# Side-chain preferences of a minibinder against a DUF2381 family protein

A tryptophan on a β-strand is the most distinctive residue of this site on a DUF2381 family protein from Archangiaceae. Together with a phenylalanine and nearby leucines, it forms a hydrophobic patch bordered by polar loops and charged side chains.

Target sequence: MVLVPLHDIELEDRFLLLVTLADGTELPFTVKGREERVDQQVNVFRDREGSKAVLASLYDALGRERVLKEENERHRKEETSVDHAFATLLANGSVKQTPFVQDQKWLLKDGDVEMTVRVYAGKAKAAVVFQITNQHRERPWSLMEARMATVSDGESRPFALRMTQAEIAPGGSATLAVVADRSAFASEKGPVNLALELFRGDGLQQAFVLLDHRLARE

Starting sequence of the 66-residue minibinder: MKVKLDLKGYDRAIIKAVNKNGRELNMHFDLEKNLEETQKEIERIVEHLLEEGYEVEVILIKDEEQ

Computed backbone of the complex, before any changes:
């Protein structure tokens, strides 16, 4: 009595080794076409005209890929500009000129620094506004760094930041605004939440804000 | 998971969290002036961190006053 082992795993892997390159040119796949409807294949091209047609098709595909890459880069730059514009408006107190709606507000106090934190929800974007008061009598406050990263694994994510002044004199105040696009909340496994961290001039963490991915609404 | 905390009577809260990859988060909160709103935010943060597999410690501090 002999048991027949499972063999589908090995056959599936080998069957897929030609699934390849499926860009605008399926030619490599159809070349192996075991009756895969390869009626317009290499069989038509037997001379130099055939070779030129293949090269022209390849050139066209490369041209299309370059155009798509350029369009993607332009869209990315446009969204970044919008994020910085919103951050500027928010830092200047012009919330009413933005589509953002306040979702939450709380106070942070650590040492001689007090912050009012406001979290905003918006269409395709989220924002945070910090109103920072330096209550120290002698020492100025400055931002060393802001980080935006996924909560789960600390992967860095893009954001726009604007601050009304880089250094806050003793007794002074400033506003810091952060804007993140919905794409910053995306991952291969679906939406993720973000951690926004502010580090003060001595490198210590001053503030932490958890941003729920639902803030950046469709 | 829902997290409910009672932070009344404390002046500050410190949230320390670490995941199995060694990622550490530290958060400091003032409870004196805005307890209700701050408590809700802390509960939300702790809930999320626990769901993300962090071990979370909440440290409540009463400032010693003269």
């Amino acid at each position: 009595m002999v048991l027949v082992p499972l063999h589908d795993i090995e056959l599936e892997d080998r069957f897929l080794l030609l699934v390849t390159l499926a860009d605008g040119t399926e030619l490599p796949f159809t070349v192996k076409g075991r009756e895969e409807r390869v009626d317009q294949q290499v069989n038509v091209f037997r001379d130099r005209e055939g070779s030129k047609a293949v090269l022209a098709s390849l050139y066209d595909a490369l041209g299309r890929e370059r155009v798509l890459k350029e369009e993607n880069e332009r869209h990315r730059k446009e969204e970044t500009s919008v994020d910085h514009a919103f951050a500027t408006l928010l830092a200047n107190g012009s919330v009413k000129q933005t589509p953002f709606v306040q979702d939450q507000k709380w106070l942070l106090k650590d040492g001689d620094v007090e912050m009012t934190v406001r979290v905003y929800a918006g269409k395709a974007k989220a924002a945070v506004v910090f109103q920072i008061t330096n209550q120290h009598r002698e020492r100025p406050w400055s931002l060393m760094e802001a980080r935006m990263a996924t909560v789960s694994d600390g992967e860095s994510r893009p954001f726009a930041l604007r601050m009304t002044q880089a250094e806050i004199a003793p007794g002074g105040s400033a506003t810091l605004a952060v804007v993140a696009d919905r794409s910053a909340f995306a991952s291969e496994k679906g939406p993720v939440n973000l951690a926004l961290e502010l580090f003060r001039g001595d490198g210590l963490q001053q503030a932490f804000v958890l941003l729920d991915h639902r803030l950046a609404r469709e | 998971m829902k997290v409910k905390l009672d932070l009344k009577g404390y002046d500050r809260a410190i949230i320390k969290a670490v995941n199995k990859n060694g990622r550490e988060l530290n958060m400091h909160f003032d409870l004196e002036k805005n307890l209700e709103e701050t408590q809700k935010e802390i509960e939300r943060i702790v809930e999320h961190l626990l769901e993300e597999g962090y071990e979370v410690e909440v440290i409540l501090i009463k400032d010693e006053e003269q």

All structures and outcomes described here came from computational prediction, and none was measured in an experiment.

In the starting model, the binder's second strand laid L25 and M27 against target F208, and F29 against target W106 and L108. Its helix brought H48 to target L210, while binder N19, R23, E52 and Y54 met the target loop running from V151 to G154. Each variant was compared with the parent sequence, meaning the best design up to that point, and its swaps were carried forward only if it improved on that parent.

## The second strand

The first variant combined R23→T with D30→E and scored below the parent sequence. Binder R23 had rested against target G154, and D30 against target K109, close to the like-charged target E114. The variant could not be placed reliably, so the contacts did not reveal which swap was responsible.

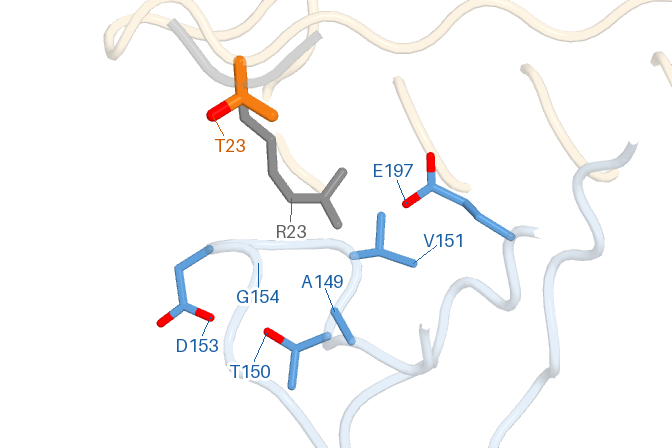
R23→T, overlaid on the parent pose near target V151, D153 and G154, with the old side chain gray, the new one orange and target residues blue. Here and below, any dashes link polar atoms that lie close in one sampled model; the text goes by what most predictions agree on, which may be fewer bonds.

H28→R, made alone, was predicted to strengthen binding. The histidine had simply leaned on target D110, whereas arginine formed a salt bridge with it and hydrogen-bonded to the backbone of target Q205 as the binder repositioned. A long, positive side chain apparently suited this acidic spot despite the nearness of target R200. This variant became the parent sequence.

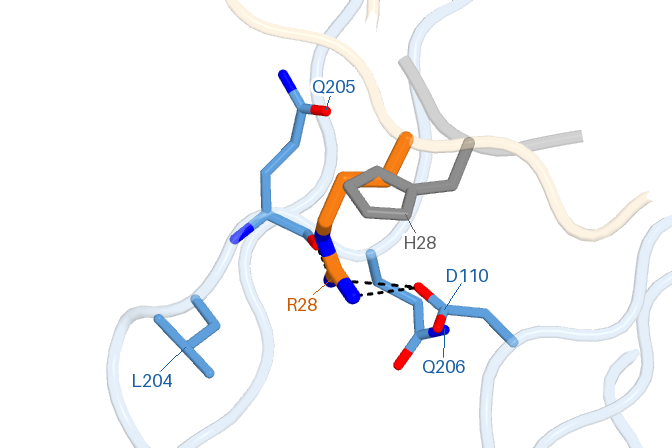
H28→R beside target D110 and Q205.

## The helix and its neighboring strand

Together, K4→T, T38→H and I45→N gave a much poorer predicted binder. In the parent, K4 had no consistent partner, T38 grazed target L107, and I45 lay against target F208. Losing that hydrophobic contact may have mattered in this background, but without a dependable model of the variant the cause remained open.

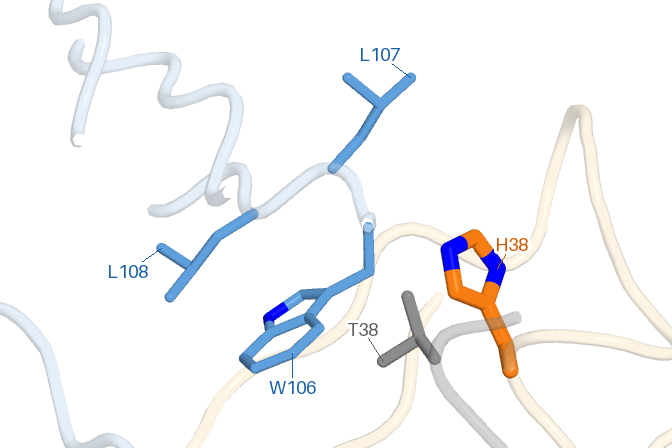
T38→H near target W106, L107 and L108.

The combination of T38→H, R44→K and H48→M was predicted to be harmful. Binder H38 gained a hydrogen bond to the backbone of target L107, and M48 settled against target N193, L210 and D212. However, lysine lost the arginine's hydrogen bond to the target L210 backbone, methionine lost the histidine's bond to target D212, and binder K33 left target L107. These losses may have outweighed the gains.

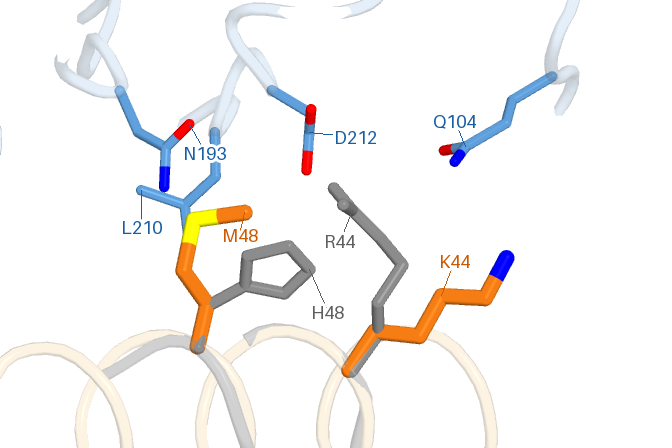
H48→M and R44→K near target Q104, L210 and D212, with the parent overlaid on the variant's pose.

A variant carrying N26→T, R44→K and I45→N scored below the parent sequence. All three new residues made only glancing contact. Gone were the backbone hydrogen bond from binder N26 to target Q205, the bond from R44 to target L210, and the packing of I45 against target F208. The binder moved and gained a backbone pairing between its D30 and target L107, which seemingly did not compensate.

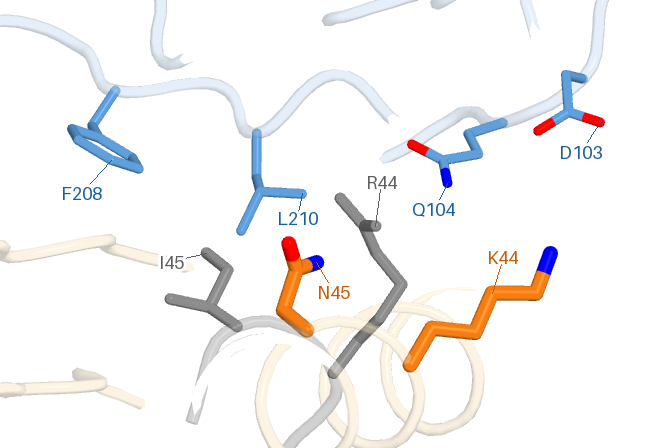
R44→K and I45→N with target D103, Q104, F208 and L210.

R28→M, E37→D and E52→D were jointly predicted to weaken binding. Uncharged methionine gave up the salt bridge to target D110, a plausible cost given the earlier benefit of arginine alone. The shorter D52 also loosened its contact with target V151, while binder position 37 remained peripheral.

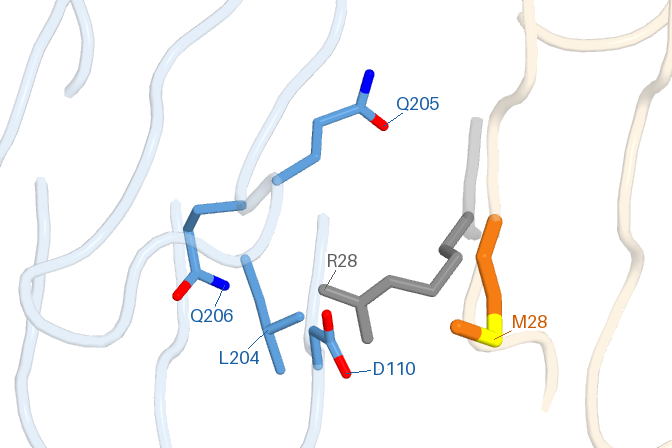
R28→M beside target D110 and Q205.

With E24→R, I45→N and H48→M, the design scored far above the parent sequence and replaced it. Binder position 24 had no consistent contact before or after. N45 now lay against target L210, where isoleucine had met target F208, and M48 covered target N193, L210 and D212. In the altered pose, binder M27 extended its contacts to target W106 and L210, and D30 paired backbone to backbone with target L107, although the hydrogen bonds from N26 and R44 to target Q205 and L210 were lost. Both helix swaps had appeared separately in poorer variants, so the gain may have depended on the combination and the way it reseated the binder.

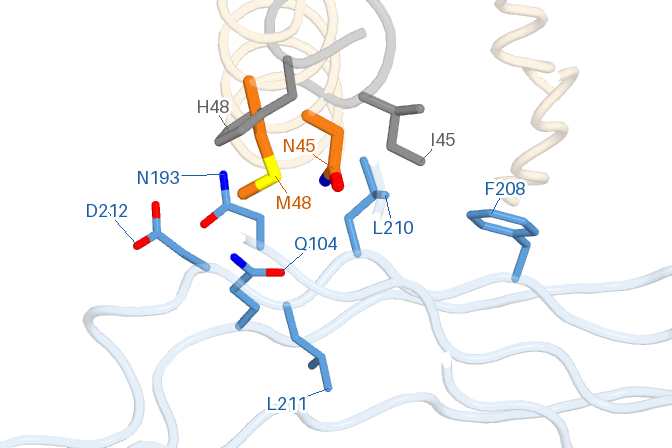
H48→M and I45→N near target N193, F208, L210 and D212.

## The hydrophobic patch and its edges

R23→D, R28→I and D30→L were together predicted to be very harmful. In the new parent, R23 hydrogen-bonded to the backbone of target T150 and V151, R28 paired with target D110, and D30 lay along target L107 and L108. No reliable arrangement emerged for the variant. Aspartate cannot donate hydrogen bonds as arginine does, and isoleucine cannot form a salt bridge, so either loss could have contributed.

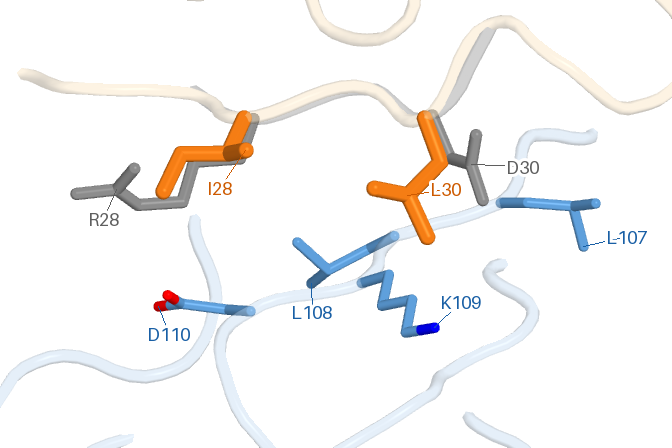
R28→I and D30→L, overlaid on the parent pose along target L107 to D110.

The single swap M27→R produced a far poorer predicted binder. Methionine had spanned target W106, F208 and L210. Arginine still reached W106 and F208, even hydrogen-bonding to the latter's backbone, but no longer met L210. As the binder moved, its F29 came off target W106, R28 lost its packing against target D110, and D30 lost its backbone pairing. A charge in the middle of this hydrophobic patch was probably hard to accommodate.

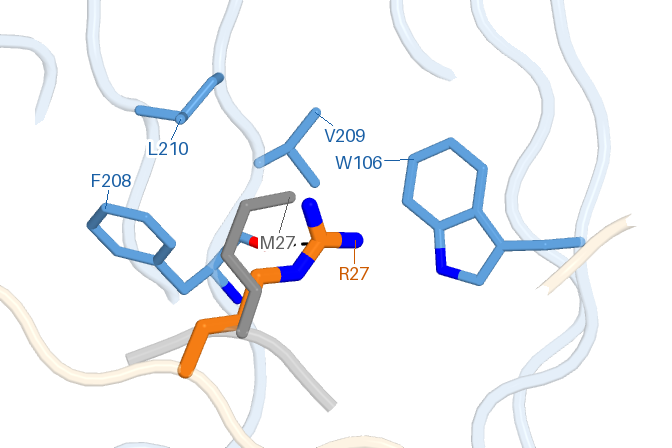
M27→R among target W106, F208 and L210.

Introducing L25→D, N26→E and M48→E was predicted to weaken binding greatly. Binder L25 had covered target F208 and M48 had covered target L210, while N26 made only faint contact. The variant's position was uncertain, but acids would be expected to fit poorly against these nonpolar residues, and E48 might also have been repelled by target D212.

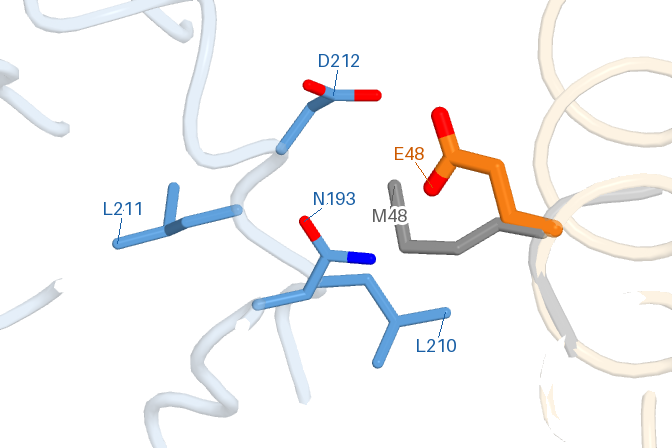
M48→E, overlaid on the parent pose near target N193, L210 and D212.

## The target loops and the polar rim

The pair R23→E and M48→Q scored far below the parent sequence. No trustworthy complex was obtained. Glutamate would presumably forfeit the arginine's hydrogen bonds to the target backbone and bring negative charge near target D153, while glutamine would offer target L210 a more polar partner than methionine.

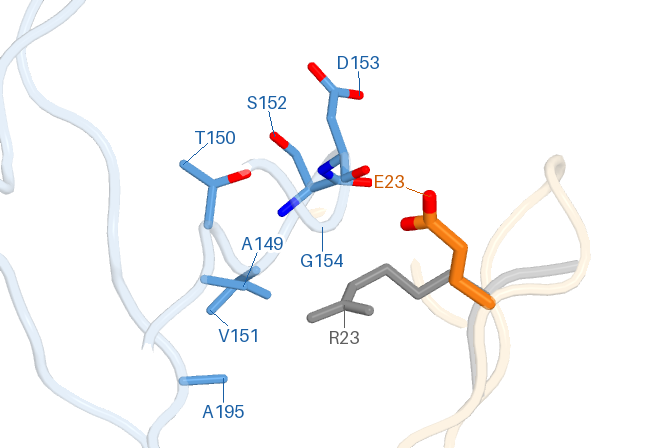
R23→E, overlaid on the parent pose near target T150, V151 and D153.

R23→F with T38→V was predicted to be strongly harmful. Phenylalanine lay against target S152, D153 and G154 in a changed pose, but its ring could not reproduce the hydrogen bonds to target T150 and V151. Since binder position 38 only brushed target W106 in either form, the loss of arginine was the likelier cause.

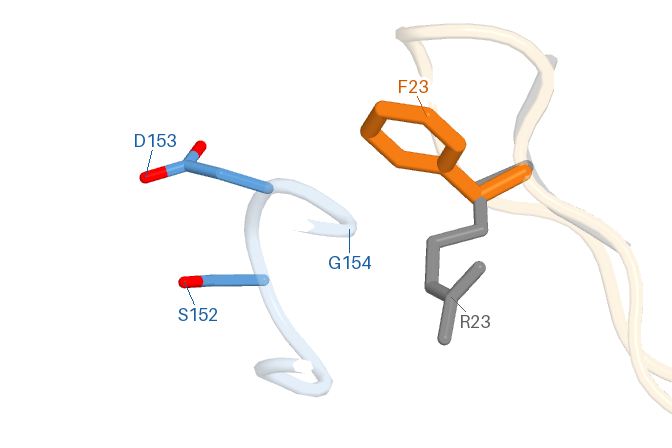
R23→F beside target S152, D153 and G154, with the parent overlaid on the variant's pose.

E52→N and Y54→L were together predicted to be harmless, though they brought no gain and were not kept. Asparagine preserved the glutamate's contact with target V151 and its hydrogen bond to target N193. Leucine lost the tyrosine's bond to the V151 backbone, and binder N19 and R23 also lost their backbone partners. New hydrogen bonds from binder K20 and N21 to target S152 and D153 may have made up the difference.

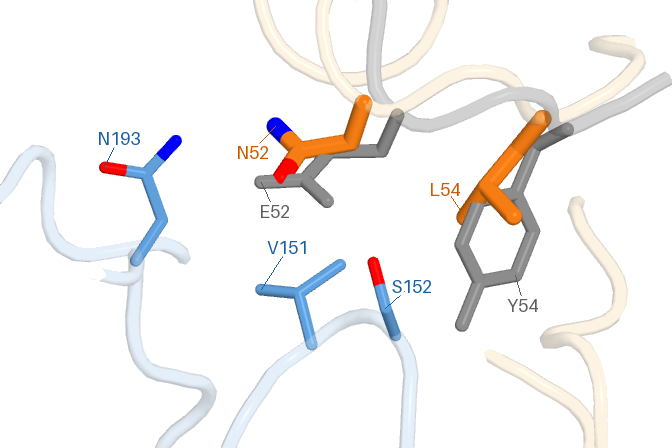
E52→N and Y54→L with target V151, S152 and N193.

On its own, R44→K scored about level with the parent sequence, which was retained. Arginine had formed a salt bridge with target D103, bonded to its backbone and rested against target Q104, whereas lysine only skimmed both residues. Those contacts therefore seemed to contribute little.

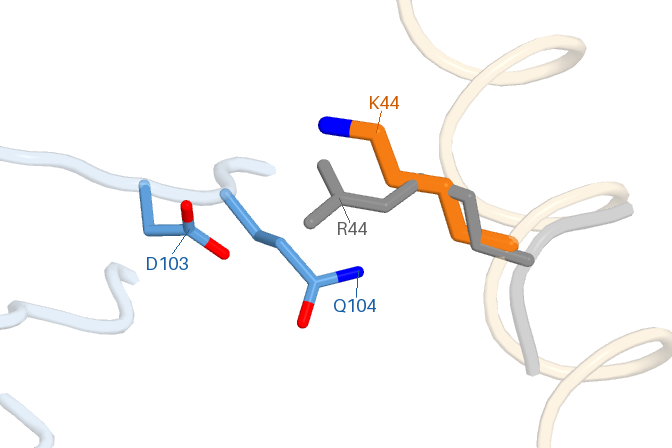
R44→K beside target D103 and Q104.

Combining D30→N with Y54→W gave a poorer predicted binder. Asparagine kept the same contacts with target L107 and L108, including the backbone pairing. Tryptophan stayed against target V151 but lost the tyrosine's hydrogen bond, and the binder moved. That bond had also vanished with leucine at no net cost, so the contacts did not fully explain the result.

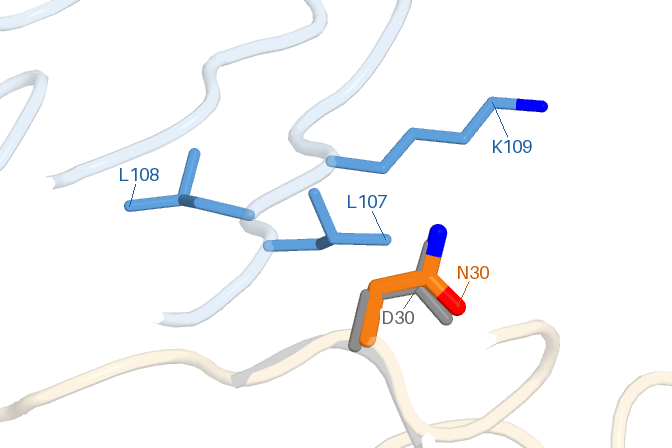
D30→N alongside target L107, L108 and K109.

## The surface around target F208 and L210

E41→D, R44→Q and M48→W were predicted to weaken binding sharply. Binder D41 gained a hydrogen bond to the backbone of target K105, and W48 gained one to target D212, while Q44 lost the salt bridge to target D103. Binder N45 also left target L210, and D30 lost contact with target L108. The bulky tryptophan may have displaced packing that the added hydrogen bonds could not replace.

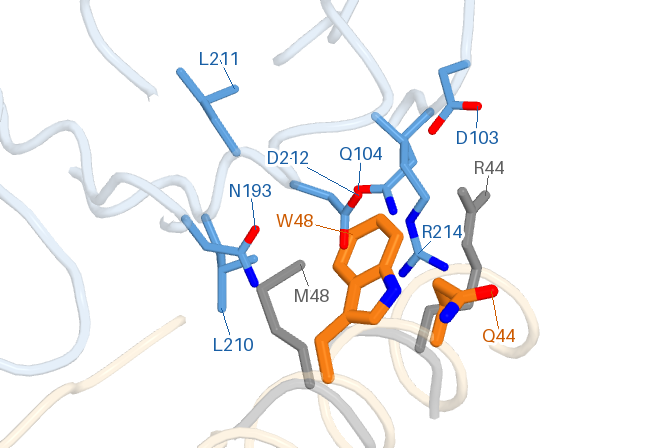
M48→W and R44→Q near target D103, Q104, L210 and D212.

R12→N with L25→A was predicted to be helpful, and both swaps entered the parent sequence. Binder position 12 remained at the fringe of target K109, and alanine still contacted target F208. In the adjusted pose, binder N21 bonded to the backbone of target S152 and R23 met target D153, although R23 lost its bond to target T150 and M48 left target N193. The smaller side chain at 25 may have let the binder settle differently against the loop, but neither swap was tested alone.

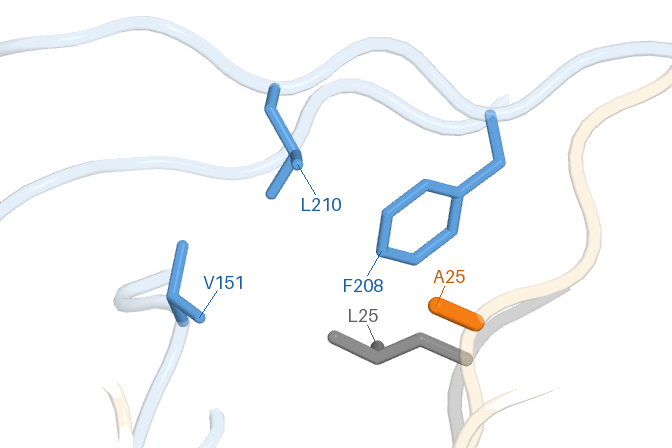
L25→A near target V151, F208 and L210.

The swaps R24→E, N45→I and M48→H put the design far below the parent sequence. Binder N45 and M48 had both rested on target L210, while R24 only grazed target F208, and the variant could not be positioned with confidence. Restoring these three starting residues supported their value as a set without separating their contributions.

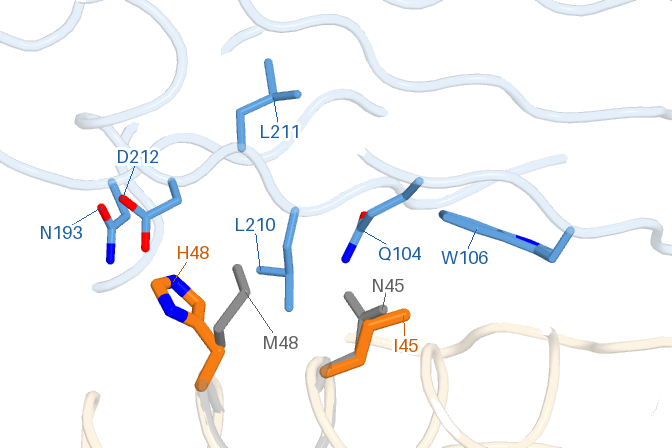
M48→H and N45→I, overlaid on the parent pose near target W106, L210 and D212.

## The interface as a whole

The best design carried R12→N, E24→R, L25→A, H28→R, I45→N and H48→M. It was a far better predicted binder than the starting design, and its interface was modelled with confidence.

Final sequence: MKVKLDLKGYDNAIIKAVNKNGRRANMRFDLEKNLEETQKEIERNVEMLLEEGYEVEVILIKDEEQ

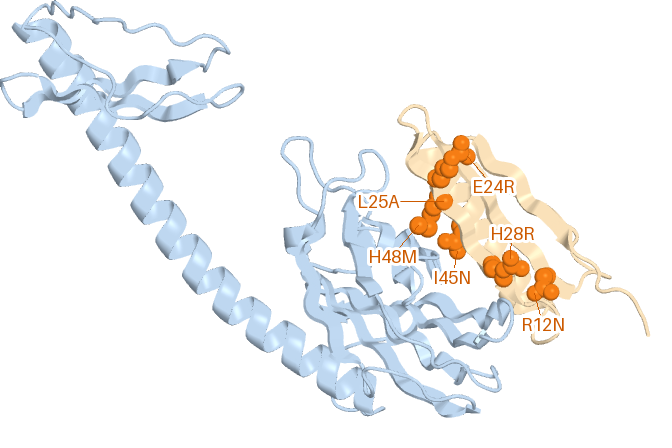
The final complex, with the target pale blue, the binder pale orange and side chains that differ from the start as orange spheres.

The predictions favored a binder that covered target W106, F208 and L210 with nonpolar side chains, centered on methionine at 27 and flanked by F29 and alanine or leucine at 25. On the helix, they favored N45 and M48 against target L210, a pair whose benefit was seen only together with R24. At the edges, they preferred arginine at 28 for target D110 and arginine at 23 for the backbone around target V151, with the backbone of binder D30 paired to target L107. Lysine at binder position 44 was tolerated, as were N52 and L54 together.

The clearest swap to avoid was arginine at binder position 27. Evidence from combined swaps also argued against replacing R23 or R28, placing acids at 25 or 48, and putting glutamine or a bulky tryptophan at 48.